Engineer: The target is a bacterial antibiotic biosynthesis monooxygenase: MAESKVTVIARIRAKTDKVQQVRGELLKLLAPTRAENGCINFDMHQGVTDQSQFLFHENWTSEAALKAHFETPHIKNWLRQAEGLLAEPLEVTLWSRVA

The starting minibinder is: MEEIFEAFKEVIDWELVDENEDERTLVFENEEGDTLSVEIDGSFVIKSLERGNRIKILVIDVEKDGLSVEEAVEKVREFLQ

Here is the predicted structure of the unmutated complex.
């Protein structure tokens, strides 16, 4: 059964002394994520005022594609590398695009 | 990591709604429909708390931090607060 497209906002806040390390790890995700089946875009942003914050704006062809993304080796590796580096739990929110 | 699985089941007050030994995952649900998934990957515990359209994810390394099974489980309880 085909599923609707899904928009994802992921928010990451690095510990203040780990910002560059977190930034480097997140950058490693771009190429492999963009190569996944079902990835429409995977755009990384850094906070303008608070540079310890990062935001990913993503669109996926289906929730199934998004779930498969969470199971990839590069995401699992990122989660392991992130241990101890974040100021708060990573946050992911799901959205339906209206316009 | 059977010991840590049993500890999670004893400490988490939510209803255990799924247990997958092959994937080393437990899923709990509270009365409000929130879900907590706990996955064990080697020494790493990956915790995902879903409330509505928001998912919070926290990872701890029980061996790196020298945590006992009991301490690792207590961090999950704090995560639920």
């Amino acid at each position: 059964m085909a599923e609707s497209k899904v928009t994802v906002i992921a928010r990451i806040r690095a510990k203040t002394d780990k910002v560059q390390q977190v930034r480097g790890e997140l950058l490693k995700l771009l190429a492999p994520t963009r190569a996944e089946n079902g990835c429409i875009n995977f755009d990384m942003h850094q906070g303008v005022t608070d540079q310890s914050q990062f935001l990913f704006h993503e669109n996926w062809t289906s929730e199934a594609a998004l779930k498969a993304h969470f199971e990839t080796p590069h995401i699992k590796n990122w989660l392991r590398q992130a241990e101890g580096l974040l100021a708060e739990p990573l946050e992911v929110t799901l959205w339906s695009r209206v316009a | 990591m059977e010991e840590i699985f049993e500890a999670f089941k004893e400490v988490i007050d939510w209803e255990l709604v799924d247990e997958n030994e092959d994937e080393r995952t437990l899923v709990f649900e509270n009365e409000e429909g929130d879900t907590l998934s706990v996955e064990i990957d080697g020494s790493f515990v990956i915790k995902s708390l879903e409330r509505g359209n928001r998912i919070k994810i926290l990872v701890i390394d029980v061996e790196k931090d020298g945590l006992s099974v009991e301490e690792a489980v207590e961090k999950v309880r704090e995560f639920l607060q």

Analyst: Every structure and binding outcome here is a computational prediction, not an assay result.

Engineer: Binder R54 forms a salt bridge with target E91, while I57 lies against target L90, their backbones hydrogen-bonded. Is binding lost with R54Y/I57Y?

Analyst: Yes, predicted binding declines sharply, and no reliable bound arrangement emerges. Two aromatic rings may crowd the binder's fifth strand, which pairs with the target, but neither swap is isolated. The starting design remains the baseline.

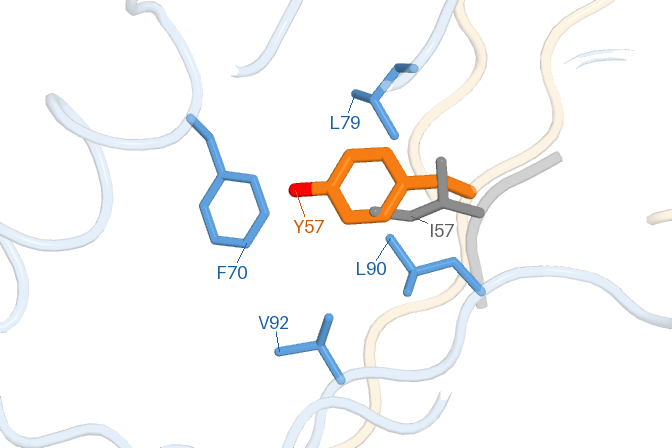
I57Y near target F70, L79, L90 and V92, with the old side chain gray, the new one orange and target residues blue. The close-ups each come from a single predicted structure, whose polar contacts are dashed; some don't hold up in repeat predictions, and the text doesn't count them.

Engineer: Binder E39 pairs with target K76, and F79, in the second helix, rests on target P89. Is E39D/F79L tolerated without loss of affinity?

Analyst: Yes, predicted affinity is about unchanged, so the baseline stays. Leucine still reaches target P89. The shorter aspartate loses the salt bridge, suggesting that pairing is dispensable.

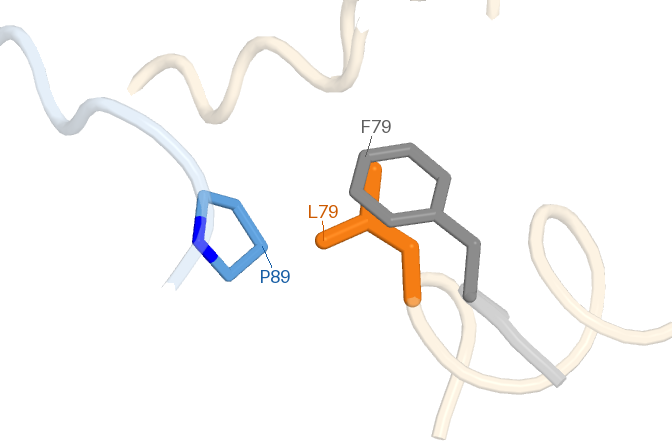
F79L beside target P89.

Engineer: Binder loop residue N53 hydrogen-bonds to target L94, I57 meets target L90, and V59 sits against target L79 and E83. Does N53F/I57M/V59Y lose or gain affinity?

Analyst: It loses a great deal of predicted affinity, with no dependable placement on the target. Phenylalanine cannot make asparagine's side-chain hydrogen bond, and tyrosine may be too large, though the blame cannot be divided.

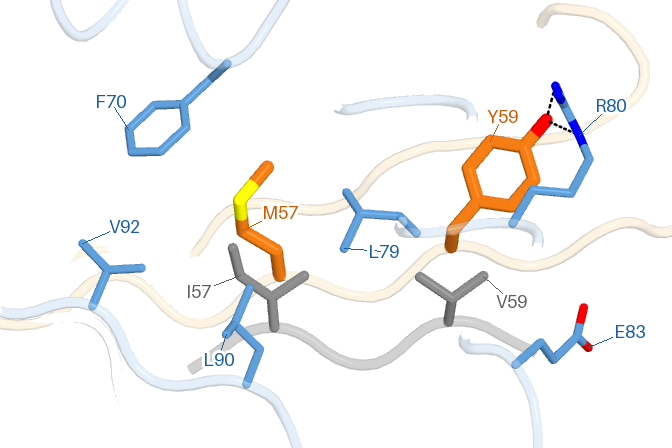
I57M/V59Y near target F70, L79, E83 and L90.

Engineer: Binder N53 holds the backbone of target L94 through both its own backbone and its side chain. Would N53L alone leave binding unaffected?

Analyst: No, binding is expected to drop. Leucine only grazes target T93 and L94. It is similar in size to asparagine, so the missing amide probably matters.

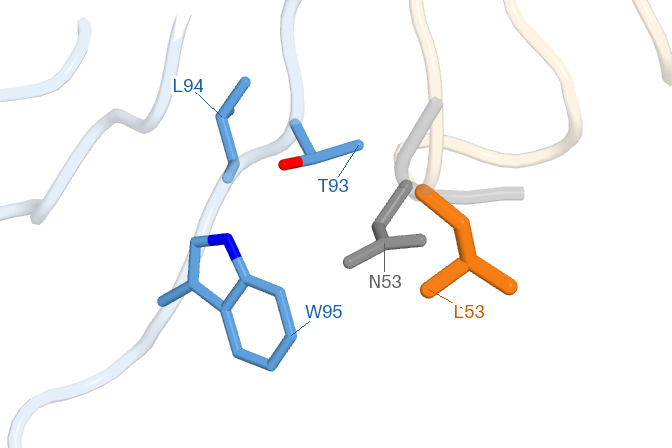
N53L beside target T93, L94 and W95.

Engineer: Binder I55 pairs backbones with target V92, V59 touches target L79, and both V59 and D61 meet target E83. Does I55M/V59K/D61W impair binding?

Analyst: Yes, severely in the prediction, and the complex is too uncertain to read contacts from. Placing lysine's charge beside a target leucine is one possible cause.

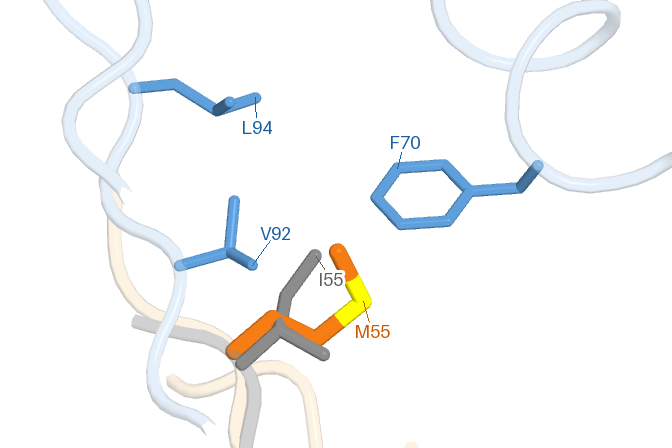
I55M near target F70, V92 and L94.

Engineer: Binder F44, in the fourth strand, leans on target R80 and E83, and R54 lies across target E91 and T93. How does F44P/R54W affect recognition?

Analyst: Predicted recognition suffers badly, leaving no convincing docked structure. Proline may distort the strand, and tryptophan cannot form arginine's salt bridge. Either could be responsible.

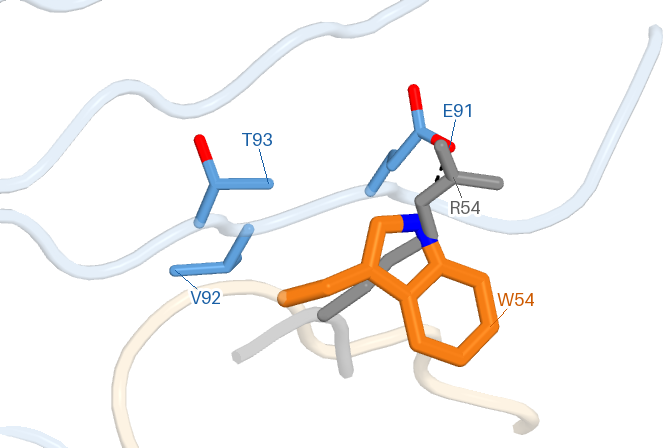
R54W beside target E91, V92 and T93.

Engineer: Binder D41 pairs with target R80, F44 contacts target R80 and E83, and K56 touches target P89 and E91. Is binding lost with D41R/F44Q/K56H?

Analyst: Yes, computed binding declines. R41 finds a salt bridge with target E71 but approaches the positive target K76. Q44 keeps contact with target R80, and H56 hydrogen-bonds to target E91. These new bonds apparently fail to offset the repulsion and lost contacts.

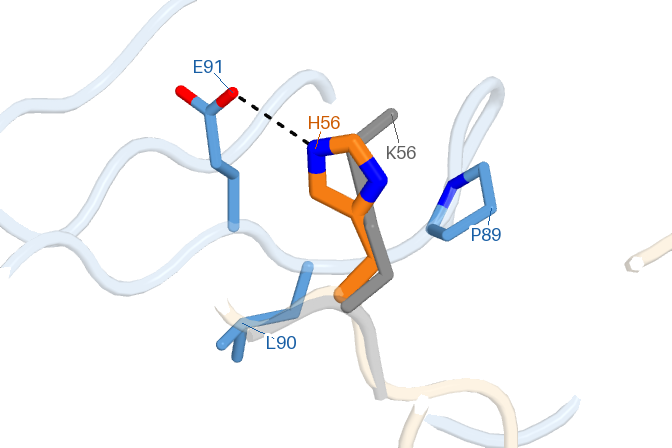
K56H beside target P89, L90 and E91.

Engineer: With binder K56 against target P89 and E91, and V59 against target L79 and E83, is K56W/V59K tolerated?

Analyst: No, predicted affinity falls steeply, and the binder has no trustworthy position. Every candidate replacing V59 so far fares very poorly, hinting that a small nonpolar residue fits best, although other swaps always accompany it.

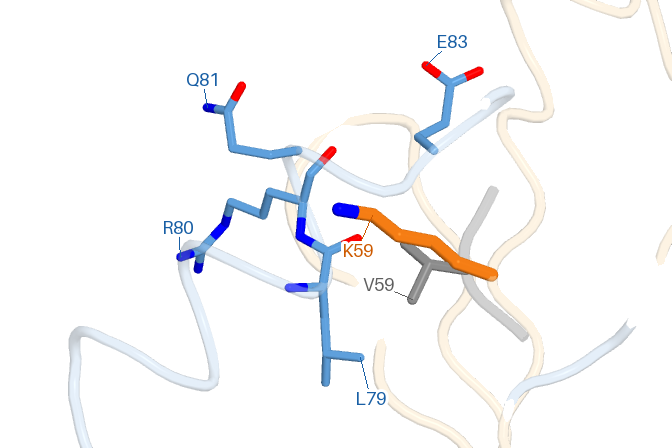
V59K near target L79, R80, Q81 and E83.

Engineer: Binder F44 meets target R80 and E83, N53 bonds to target L94, and D61 touches target E83. Does F44M/N53L/D61N lose or gain affinity?

Analyst: It loses predicted affinity. M44 makes no lasting contact, and L53 keeps only the bond between backbones. N61 still touches target E83, but binder V59 no longer does. Since N53L is unfavorable alone, it plausibly contributes.

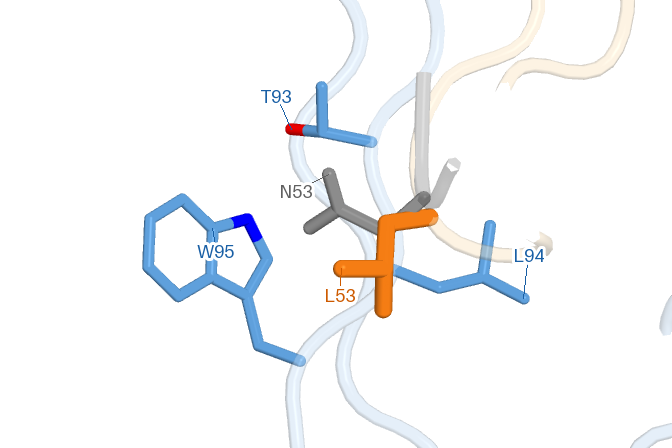
N53L near target T93, L94 and W95.

Engineer: Binder I57 sits on target L90, and loop residue D65 lies near target E83, both negatively charged. Would I57M/D65N leave binding unaffected?

Analyst: No, binding is predicted to rise, and this candidate becomes the baseline. M57 keeps the backbone bond and packing with target L90, N65 hydrogen-bonds to target E83, and binder I55 now reaches target F70. Turning repulsion into a hydrogen bond probably helps, and flexible methionine may too, but their shares are unknown.

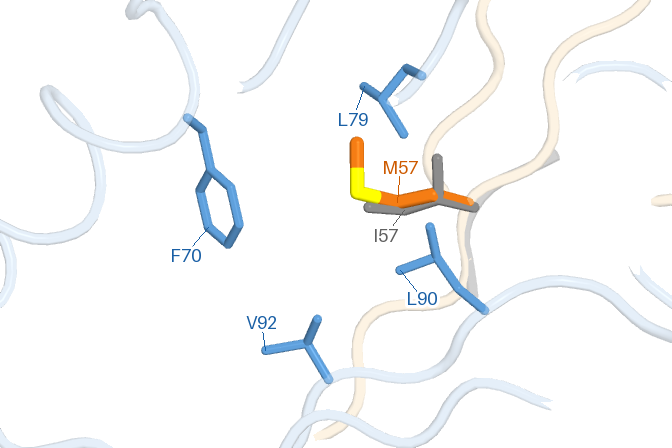
I57M among target F70, L79, L90 and V92.

Engineer: Binder L58, in the fifth strand, rests against target P89. Does L58D impair binding?

Analyst: No, it improves modelled binding and joins the baseline. Aspartate touches the same proline, so the contacts do not explain the gain.

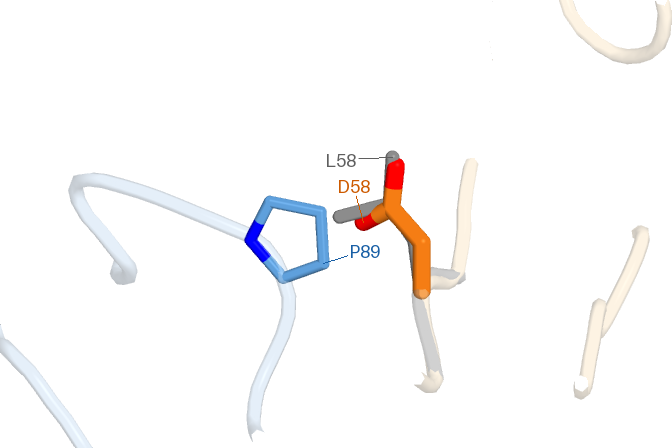
L58D beside target P89.

Engineer: Binder R54 pairs with target E91, while D61 touches target E83 and bonds to it through its own backbone. What does R54E/D61Y do to recognition?

Analyst: Predicted recognition suffers greatly. E54 still lies on target E91 and T93, but now acid faces acid. Y61 touches target E83 without the hydrogen bond. Binder F44, N53 and K56 also lose contacts, although M57 gains target F70. Charge reversal is a likely cause, though it is not isolated.

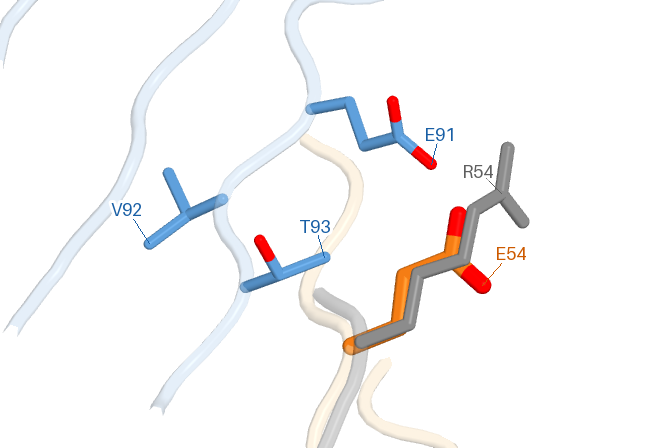
R54E beside target E91, V92 and T93.

Engineer: Binder S37, in the third strand, has no consistent target contact. Is binding lost with S37N?

Analyst: No, predicted binding is preserved, and the baseline stays. Asparagine also makes no lasting contact, and binder M57 slips away from target L79 at little apparent cost.

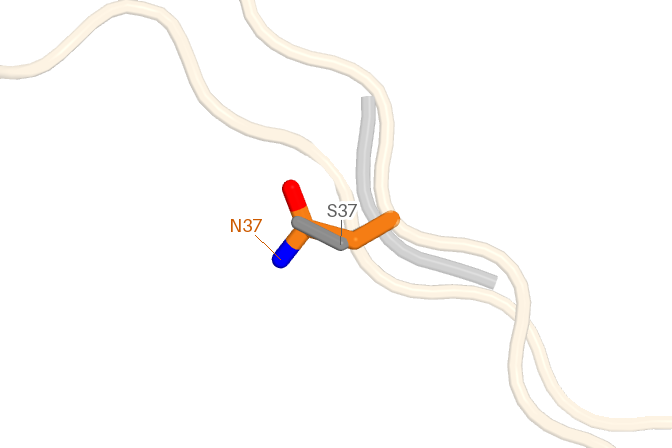
S37N, with no target residue near enough to draw.

Engineer: Binder W14, in a loop, and N30, in the second strand, do not engage the target, while I60 brushes target E83. Is W14Y/N30S/I60F tolerated?

Analyst: Yes, computed affinity is about the same, and the candidate is not kept. The new residues remain just as peripheral, which may explain it. Binder M57 again loses touch with target L79.

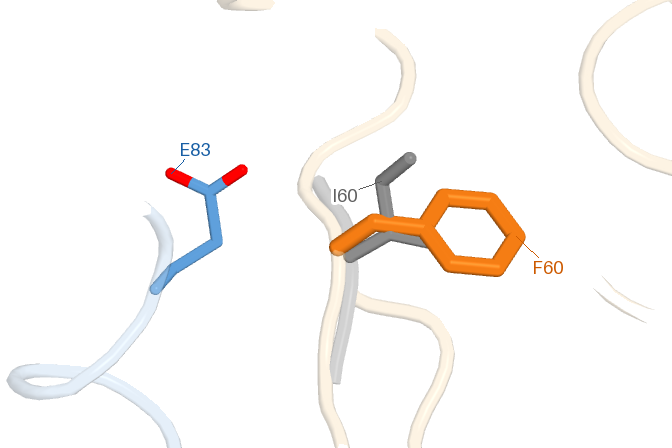
I60F beside target E83.

Engineer: Binder V11, in the first helix, has no regular target partner, I46 in the fourth strand skims target L79, and I60 skims target E83. Does V11Q/I46L/I60F lose or gain affinity?

Analyst: It gains predicted affinity, and all three swaps enter the baseline. L46 settles against target L79, while binder M57 trades that residue for target F70. Q11 and F60 add no contacts. Leucine's different branching may fit this hydrophobic patch better, but no candidate isolates it.

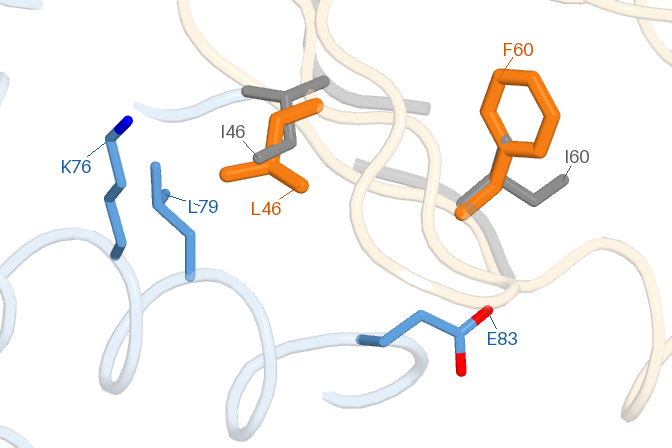
I46L/I60F near target K76, L79 and E83.

Engineer: Binder loop residue E23 makes no sustained target contact. Would E23D leave binding unaffected?

Analyst: Yes, predicted binding is essentially unaffected, so the baseline stays. Aspartate keeps the charge and likewise finds no partner, probably leaving the interface undisturbed.

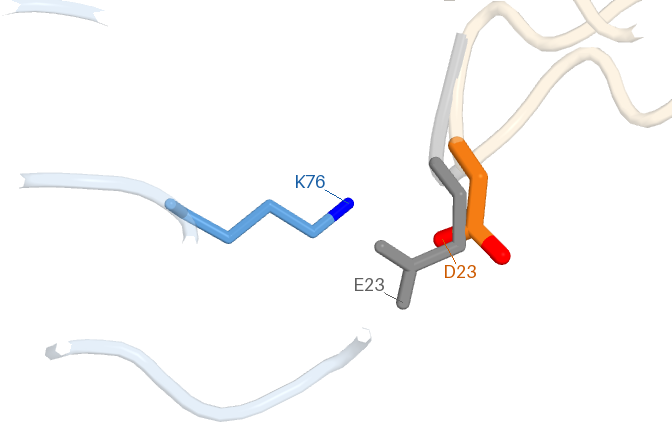
E23D with target K76.

Engineer: Which design is best overall?

Analyst: The one carrying V11Q/I46L/I57M/L58D/I60F/D65N, which has a confidently modelled interface and far better predicted binding than the start: MEEIFEAFKEQIDWELVDENEDERTLVFENEEGDTLSVEIDGSFVLKSLERGNRIKMDVFDVEKNGLSVEEAVEKVREFLQ

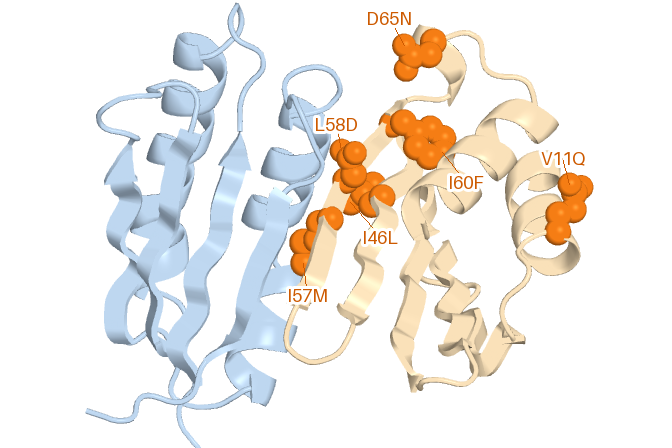
The final complex, with the target pale blue, the binder pale orange and side chains that differ from the start as orange spheres.

Engineer: What does this target want from a binder?

Analyst: The predictions favor a strand pairing with the target's own, with binder positions 53, 55 and 57 bonding to the backbones of target L94, V92 and L90. Asparagine at 53 adds a side-chain hydrogen bond. Beside that seam, they favor aliphatic side chains, binder L46, I55, M57 and V59, over the hydrophobic patch of target F70, L79 and L90.

Around the patch, the favored design matches charges, with binder R54 facing target E91 and D41 facing target R80, where binder F44 also rests. Target E83 meets the binder's positive K64 and neutral N65. Aspartate is preferred to leucine at binder 58, for unclear reasons.

The predictions disfavor a nonpolar residue at binder 53. They also argue against replacing R54, putting tyrosine at 57, lysine or tyrosine at 59, or proline at 44, although those warnings come only from combined swaps.